A binder for this site on a cyanobacterial histidine phosphatase family protein faces a mixed chemical problem. The surface is mostly loops and helices, with aromatic rings that favor burial set among charged groups that need water or a polar partner.

Target: MSQTIWIARHGNRLDFVRPEWFDTADRRYDPPLSKDGFVQAKQLAQRLKGENIRHIFASPFLRTVQTAHAVAEALDLPLKLEWGICEWLNPEWMSTKPETAPLAELVKKYPRIDLNYQSYLVPQYPEAPESVCLNRAAKTASYLAATFSEDILLVGHGATVLGSTMGFIPGVTDFDIRTPLCCLVKLVRENDQWAIPQSGSHWRIALNGDTSHLDEPISSRTTAWSIK

Starting nanobody: QVQLQESGGGLVQAGGSLRLSCAVSGITARYMNMYWYRQAPGKQRELVAIIEPYAGANYADSAKGRFTISRDNTKNTVYLQMDNLKPEDTAVYYCNAYQYPLNYWGQGTQVTVSS

Folding the sequences together gives this model.
Amino acid sequence: MSQTIWIARHGNRLDFVRPEWFDTADRRYDPPLSKDGFVQAKQLAQRLKGENIRHIFASPFLRTVQTAHAVAEALDLPLKLEWGICEWLNPEWMSTKPETAPLAELVKKYPRIDLNYQSYLVPQYPEAPESVCLNRAAKTASYLAATFSEDILLVGHGATVLGSTMGFIPGVTDFDIRTPLCCLVKLVRENDQWAIPQSGSHWRIALNGDTSHLDEPISSRTTAWSIK
Amino acid sequence: QVQLQESGGGLVQAGGSLRLSCAVSGITARYMNMYWYRQAPGKQRELVAIIEPYAGANYADSAKGRFTISRDNTKNTVYLQMDNLKPEDTAVYYCNAYQYPLNYWGQGTQVTVSS
Repeated sequence: MSQTIWIARHGNRLDFVRPEWFDTADRRYDPPLSKDGFVQAKQLAQRLKGENIRHIFASPFLRTVQTAHAVAEALDLPLKLEWGICEWLNPEWMSTKPETAPLAELVKKYPRIDLNYQSYLVPQYPEAPESVCLNRAAKTASYLAATFSEDILLVGHGATVLGSTMGFIPGVTDFDIRTPLCCLVKLVRENDQWAIPQSGSHWRIALNGDTSHLDEPISSRTTAWSIK
Repeated sequence: QVQLQESGGGLVQAGGSLRLSCAVSGITARYMNMYWYRQAPGKQRELVAIIEPYAGANYADSAKGRFTISRDNTKNTVYLQMDNLKPEDTAVYYCNAYQYPLNYWGQGTQVTVSS
């Protein structure tokens, strides 16, 4: 049975909708989903409910945990937190190592988190240039697909959705893959020879940044910073 | 020492075209949410176009079909191609680079469209 790889980006962020959130934020690099971001997460969950996904991995950032947990609830699956697909730890964005919620805090609100799962890879702040992030995401995605033979879902960020895809299709770029908020990338194996499997794998993109499950295209989201 | 420097504004007849440039230094524009805003005299600043890392371009309704945002990563520069200009497009146009908590603005470039 051929393995399918699903890769998703988190839903819309609270700071994109309400920038005043930063005035009281405890963890300034770890915004939660916005209200419409939670709607998107539910729509993603509904889209995936009929699929044969057996394992869900998410970046430990709150917005990706919240997105992935909605899917985990709909599919009745545990959620595995994987640092290897976390946000790009870019020093141009983040002047210090980002703080995220401790695991003990997260499990109180997100009980499907699998406490026995350990990340394959934990990146070190800072990550520069971009290729450092893309490469560790590619390694992580390849490792997970090799380790978990069933269909899997990875929930990450714009850079790590691209990097995870590179783990299966080397040489893709951000010209080849679009990663709007709460999009889906679907990777399937090509096998033209039915009787005798060949060594090695050939993957193709069956969905490329697909947002057809959302009520409204991501392009209509406001990410505008209010002036002042 | 982050700097955004707009250029390419000027006086143009209605129906004409202009291309605005935003030269970026001190940060990598490809990694930022890049915006064009405009502000007419006595009005609030309004969004015109966005180009996001990995997610592509989006436009306000007033710009859709006439304006195109793009970037050249080798020059670290963002552009706004404005076609079929109308007198109501007259404004100061601002480039903005945003990725919380980073929020950088250019000084603006004047666009004047005569009828």

Residues are numbered sequentially along each chain, not by an antibody scheme, and every edit is to the binder. All structures and changes in binding are computed predictions, unconfirmed by measurement.

## Variant 1

Problem: A55 in CDR2 rests on target P180, and L102 in CDR3 grazes target E92 and W93. If you tried A55V/L102F, what outcome would you anticipate?

Solution: Essentially no predicted change, so the starting design stays. V55 still meets P180 and F102 lies against E92 and W93, but binder N103 loses target W225. The gain and loss may cancel.

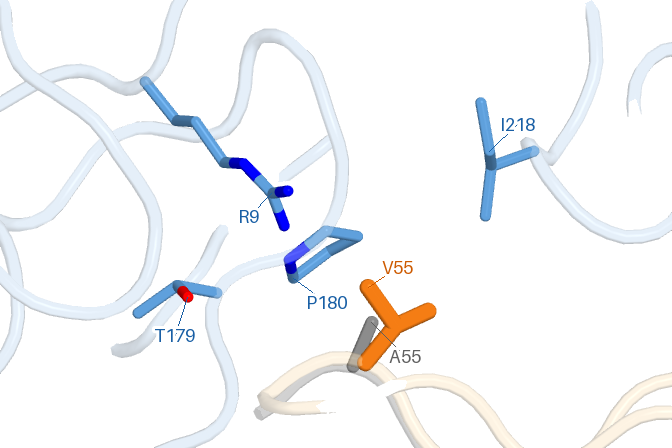
A55V near target T179 and P180, with the old side chain gray, the new one orange and target residues blue. These views use one predicted model apiece and draw its polar contacts as dashes; a bond that most other predictions lack is treated as absent in the text.

## Variant 2

Problem: In CDR1, Y31 lies against target W88, W93 and E130, while Y35 has no steady partner. Evaluate the effect of Y31D/Y35F/L102I on predicted affinity.

Solution: Predicted affinity falls sharply, and no reliable complex emerges. Replacing a ring with a negative charge beside target E130 is a plausible cause, though the edits cannot be separated.

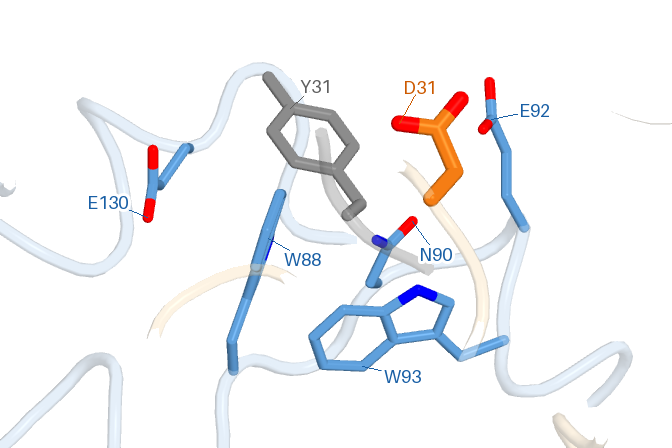
Y31D near target W88, W93 and E130.

## Variant 3

Problem: Neither Y35 nor CDR2 residue E52 steadily touches the target. Would Y35L/E52N be expected to raise or lower binding?

Solution: It is predicted to lower it greatly, and the binder's placement becomes uncertain. Target contacts do not explain this; these residues may support the binder's own shape.

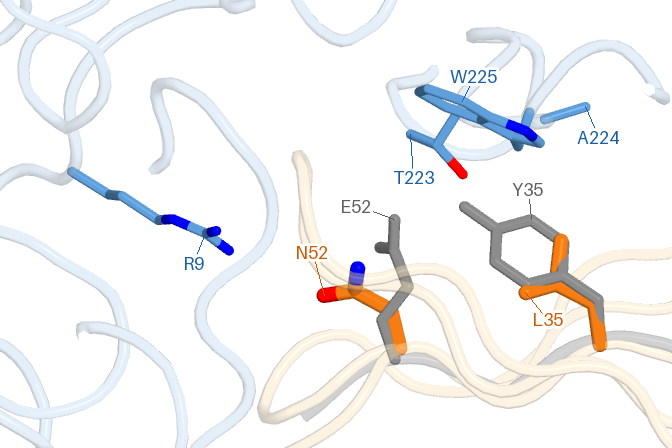
Y35L/E52N, laid onto the earlier design's pose, near target R9, A224 and W225.

## Variant 4

Problem: Q99 in CDR3 leans on target W93. What happens to predicted binding when the binder carries E52Q/Q99E?

Solution: Modelled binding deteriorates. E99 keeps W93 and forms a salt bridge with target R13, and Q52 brushes target F16. However, the binder shifts and its N103 leaves target W225, so the new ion pair may come at the cost of overall fit.

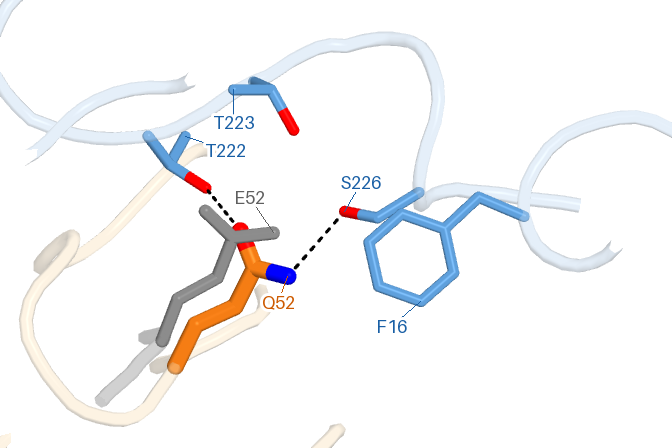
E52Q near target F16, T222 and T223.

## Variant 5

Problem: Y54 in CDR2 nestles against target G158, A159 and L162, hydrogen-bonds to E130 and pairs backbones with T179. Y98 in CDR3 touches target W225. Hypothetically, would Y54H/Y98F make predicted binding worse or better?

Solution: Much worse, by prediction, with no dependable binding arrangement. Histidine may be too short to fill the pocket and reach E130, although Y98's lost hydroxyl could also matter.

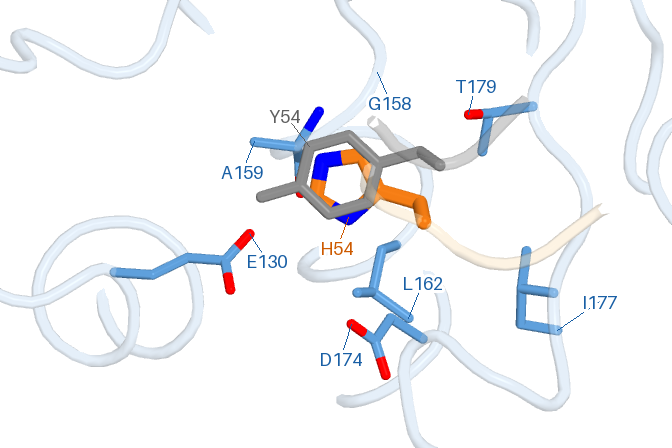
Y54H near target E130, G158, A159 and L162.

## Variant 6

Problem: Y31 and Y54 both contact target E130, and N103 in CDR3 touches target W225. What would you anticipate from Y31K/Y54T/N103P?

Solution: A steep predicted decline, with no trustworthy placement. Removing two well-seated rings probably costs more than lysine could recover from nearby acids.

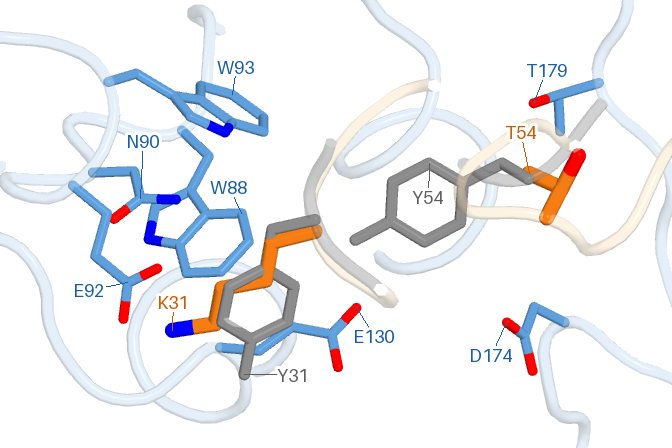
Y31K/Y54T, laid onto the earlier design's pose, near target W88, W93, E130 and T179.

## Variant 7

Problem: N58 in CDR2 grazes target S219, and Q99 leans on target W93. Evaluate the effect of N58D/Q99G.

Solution: Predicted affinity increases, making this the best design so far. D58 meets target I218 and hydrogen-bonds to the S219 backbone. G99 hardly reaches W93, but binder M32 and Y100 now lie against it. Y100 leaves target F22 and R28, while binder P101 gains F22. Glycine may give CDR3 room to resettle, though either edit could be responsible.

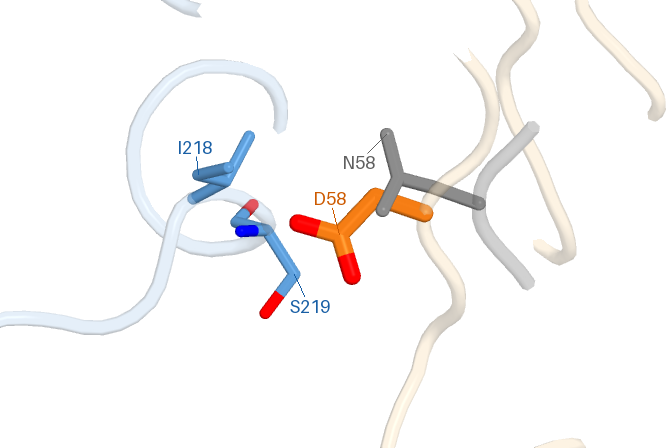
N58D near target I218 and S219.

## Variant 8

Problem: M32 in CDR1 touches target E92 and W93, P53 in CDR2 has no steady partner, and P101 in CDR3 touches target F22 and Y29. Would adding M32W/P53I/P101D be expected to raise or lower binding?

Solution: It is predicted to raise it greatly, and all three edits carry forward. W32 keeps both contacts and hydrogen-bonds to E92, I53 reaches W93, and D101 forms a salt bridge with target R28. Binder Y100 gains target F22, P31 and R63, while binder Y98 leaves F22 and W225. Nonpolar cover for W93 and a matched charge for R28 plausibly share the credit.

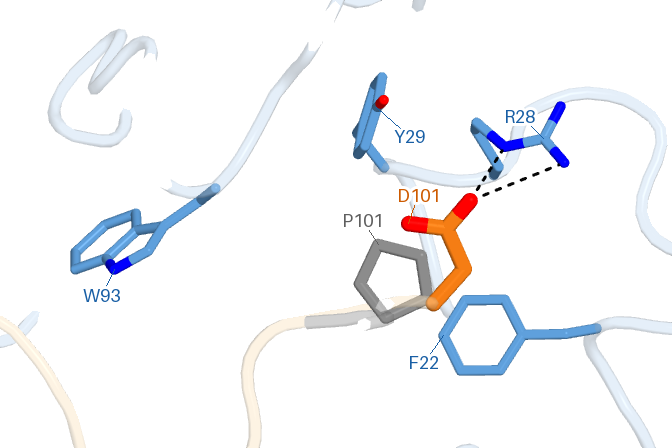
P101D near target F22, R28 and Y29.

## Variant 9

Problem: Y54 fills the pocket by target E130 and L162, and G56 in CDR2 skims target R178. What happens with Y54V/G56A?

Solution: Predicted binding deteriorates. V54 only brushes target D174, I177 and T179, A56 finds no partner, and binder A55 loses target P180. Valine seems too short for the pocket, and it lacks a hydroxyl for E130.

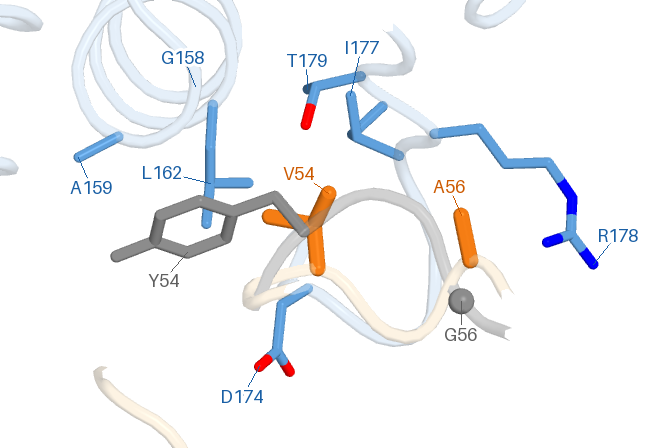
Y54V/G56A near target L162, D174, R178 and T179.

## Variant 10

Problem: Y100 in CDR3 touches target R13, F22, Y29, P31, W93 and M94 and hydrogen-bonds to R63 and E87. N103 now only grazes target K228. Would Y100L/N103P make modelled binding worse or better?

Solution: Neither, by prediction, so the best design so far stands. L100 keeps Y29, P31 and M94 without the hydrogen bonds, and P103 has no steady contact. Nonpolar filling may suffice here, perhaps helped by new contacts from binder Y98 to target D15 and binder G99 to target R13.

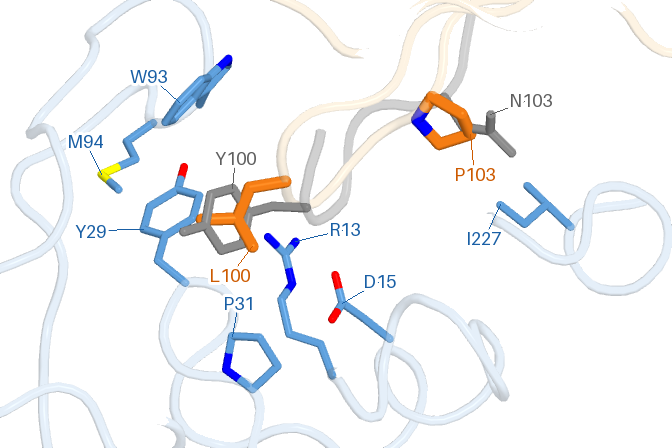
Y100L/N103P near target Y29, P31, M94 and I227.

## Variant 11

Problem: I27 in CDR1 skims target E92. D58 now pairs with target R221, and Y98 hydrogen-bonds to target D15 and rests on F16. What would you anticipate from I27R/D58W/Y98E?

Solution: A large predicted decline. R27 meets E92 and W58 meets target S219 and T222, but the salt bridge disappears, E98 has no partner, and binder T28 loses its hydrogen bonds to E92. Losing the ion pair and placing an acid near D15 could both hurt.

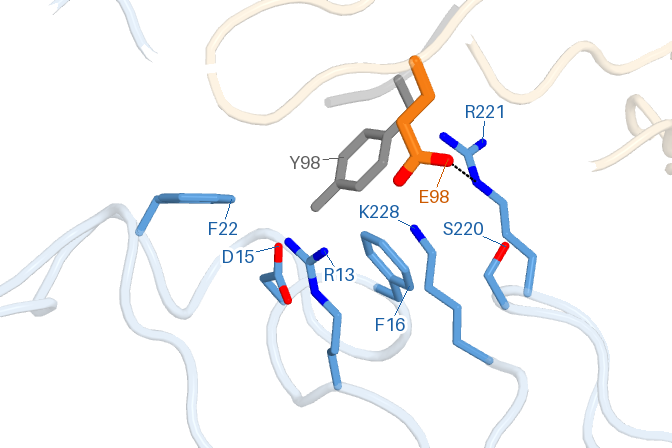
Y98E near target D15, F16 and R221.

## Variant 12

Problem: W32 hydrogen-bonds to target E92, A57 in CDR2 grazes target R178, and D101 pairs with target R28. Evaluate W32F/A57T/D101P.

Solution: Predicted affinity drops sharply. F32 still touches E92 and W93 but cannot donate a hydrogen bond, T57 has no partner, and P101 keeps only target F22. Binder Y100 also loses its bonds to target R63 and E87. The combined polar losses are the likely reason.

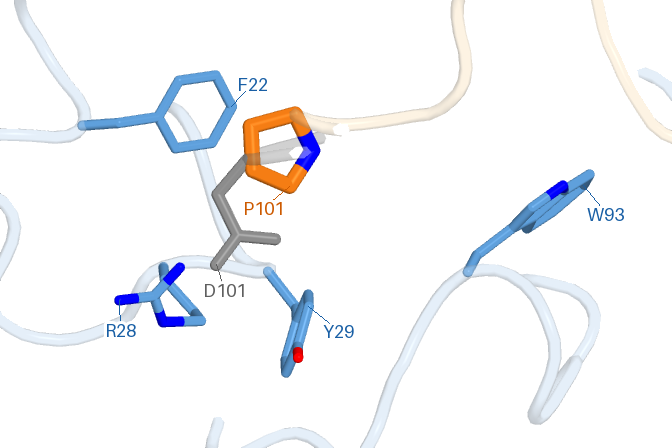
D101P near target F22, R28 and Y29.

## Variant 13

Problem: Y31 lies against target W88 and E130, and Y100 fills the hollow by target Y29, P31 and M94. Would Y31R/Y100Q be expected to raise or lower binding?

Solution: It is predicted to lower it greatly. R31 keeps W88 and a backbone bond to target W93 but loses E130. Q100 hydrogen-bonds to target R13 but gives up F22, P31, R63 and E87. Since leucine was tolerated at 100, glutamine's polarity or the loss of Y31 may be to blame.

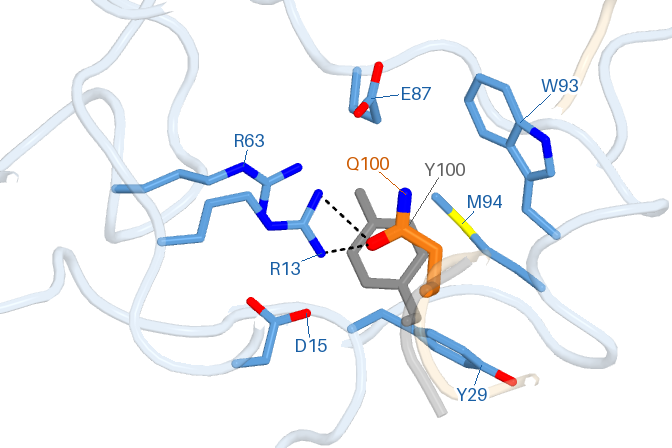
Y100Q near target R13, Y29, R63 and E87.

## Variant 14

Problem: Y35 has no steady partner, D101 pairs with target R28, and N103 grazes target K228. What happens with Y35L/D101N/N103L?

Solution: Computed binding deteriorates severely. L35 brushes target W225 and L103 meets I227, but neutral N101 loses R28. The missing salt bridge is a likely cause, though Y35L also appeared in an earlier steep decline.

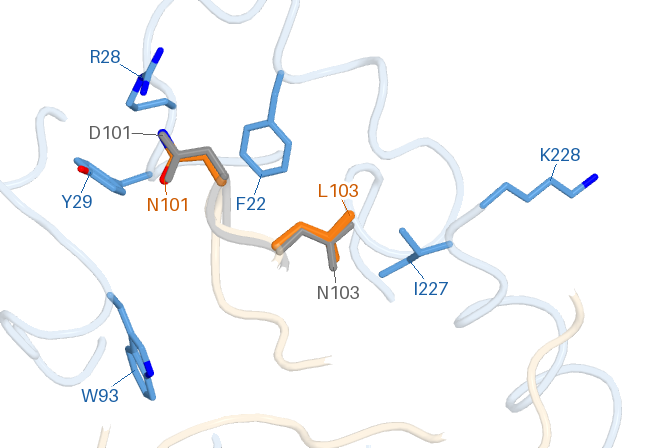
D101N/N103L near target F22, R28 and I227.

## What the target wants

The best design overall is variant 8, which carries M32W/P53I/N58D/Q99G/P101D and is predicted to bind far better than the start, with a confidently modelled interface.

Final nanobody: QVQLQESGGGLVQAGGSLRLSCAVSGITARYWNMYWYRQAPGKQRELVAIIEIYAGADYADSAKGRFTISRDNTKNTVYLQMDNLKPEDTAVYYCNAYGYDLNYWGQGTQVTVSS

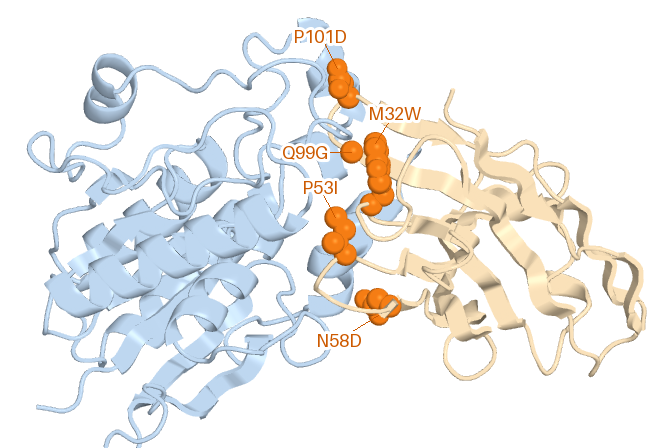
The final complex, with the target pale blue, the binder pale orange and side chains that differ from the start as orange spheres.

Because edits came in groups, individual preferences are inferences. The predictions favor tyrosine at binder position 31, against target W88 and E130, and at 54, in the pocket by target L162. They favor tryptophan at 32 and isoleucine at 53 around target W93, with glycine at 99 and tyrosine or leucine at 100.

Among polar contacts, they favor aspartates at 58 and 101 for target R221 and R28, and tyrosine at 98 for target D15. Binder T28 and R30, never edited, serve target acids E92, E130 and D174.

The predictions argue against a charge at 31, a smaller side chain at 54, an acid at 98 and the loss of either aspartate. They also favor leaving binder Y35 and E52 alone, even though neither steadily touches the target.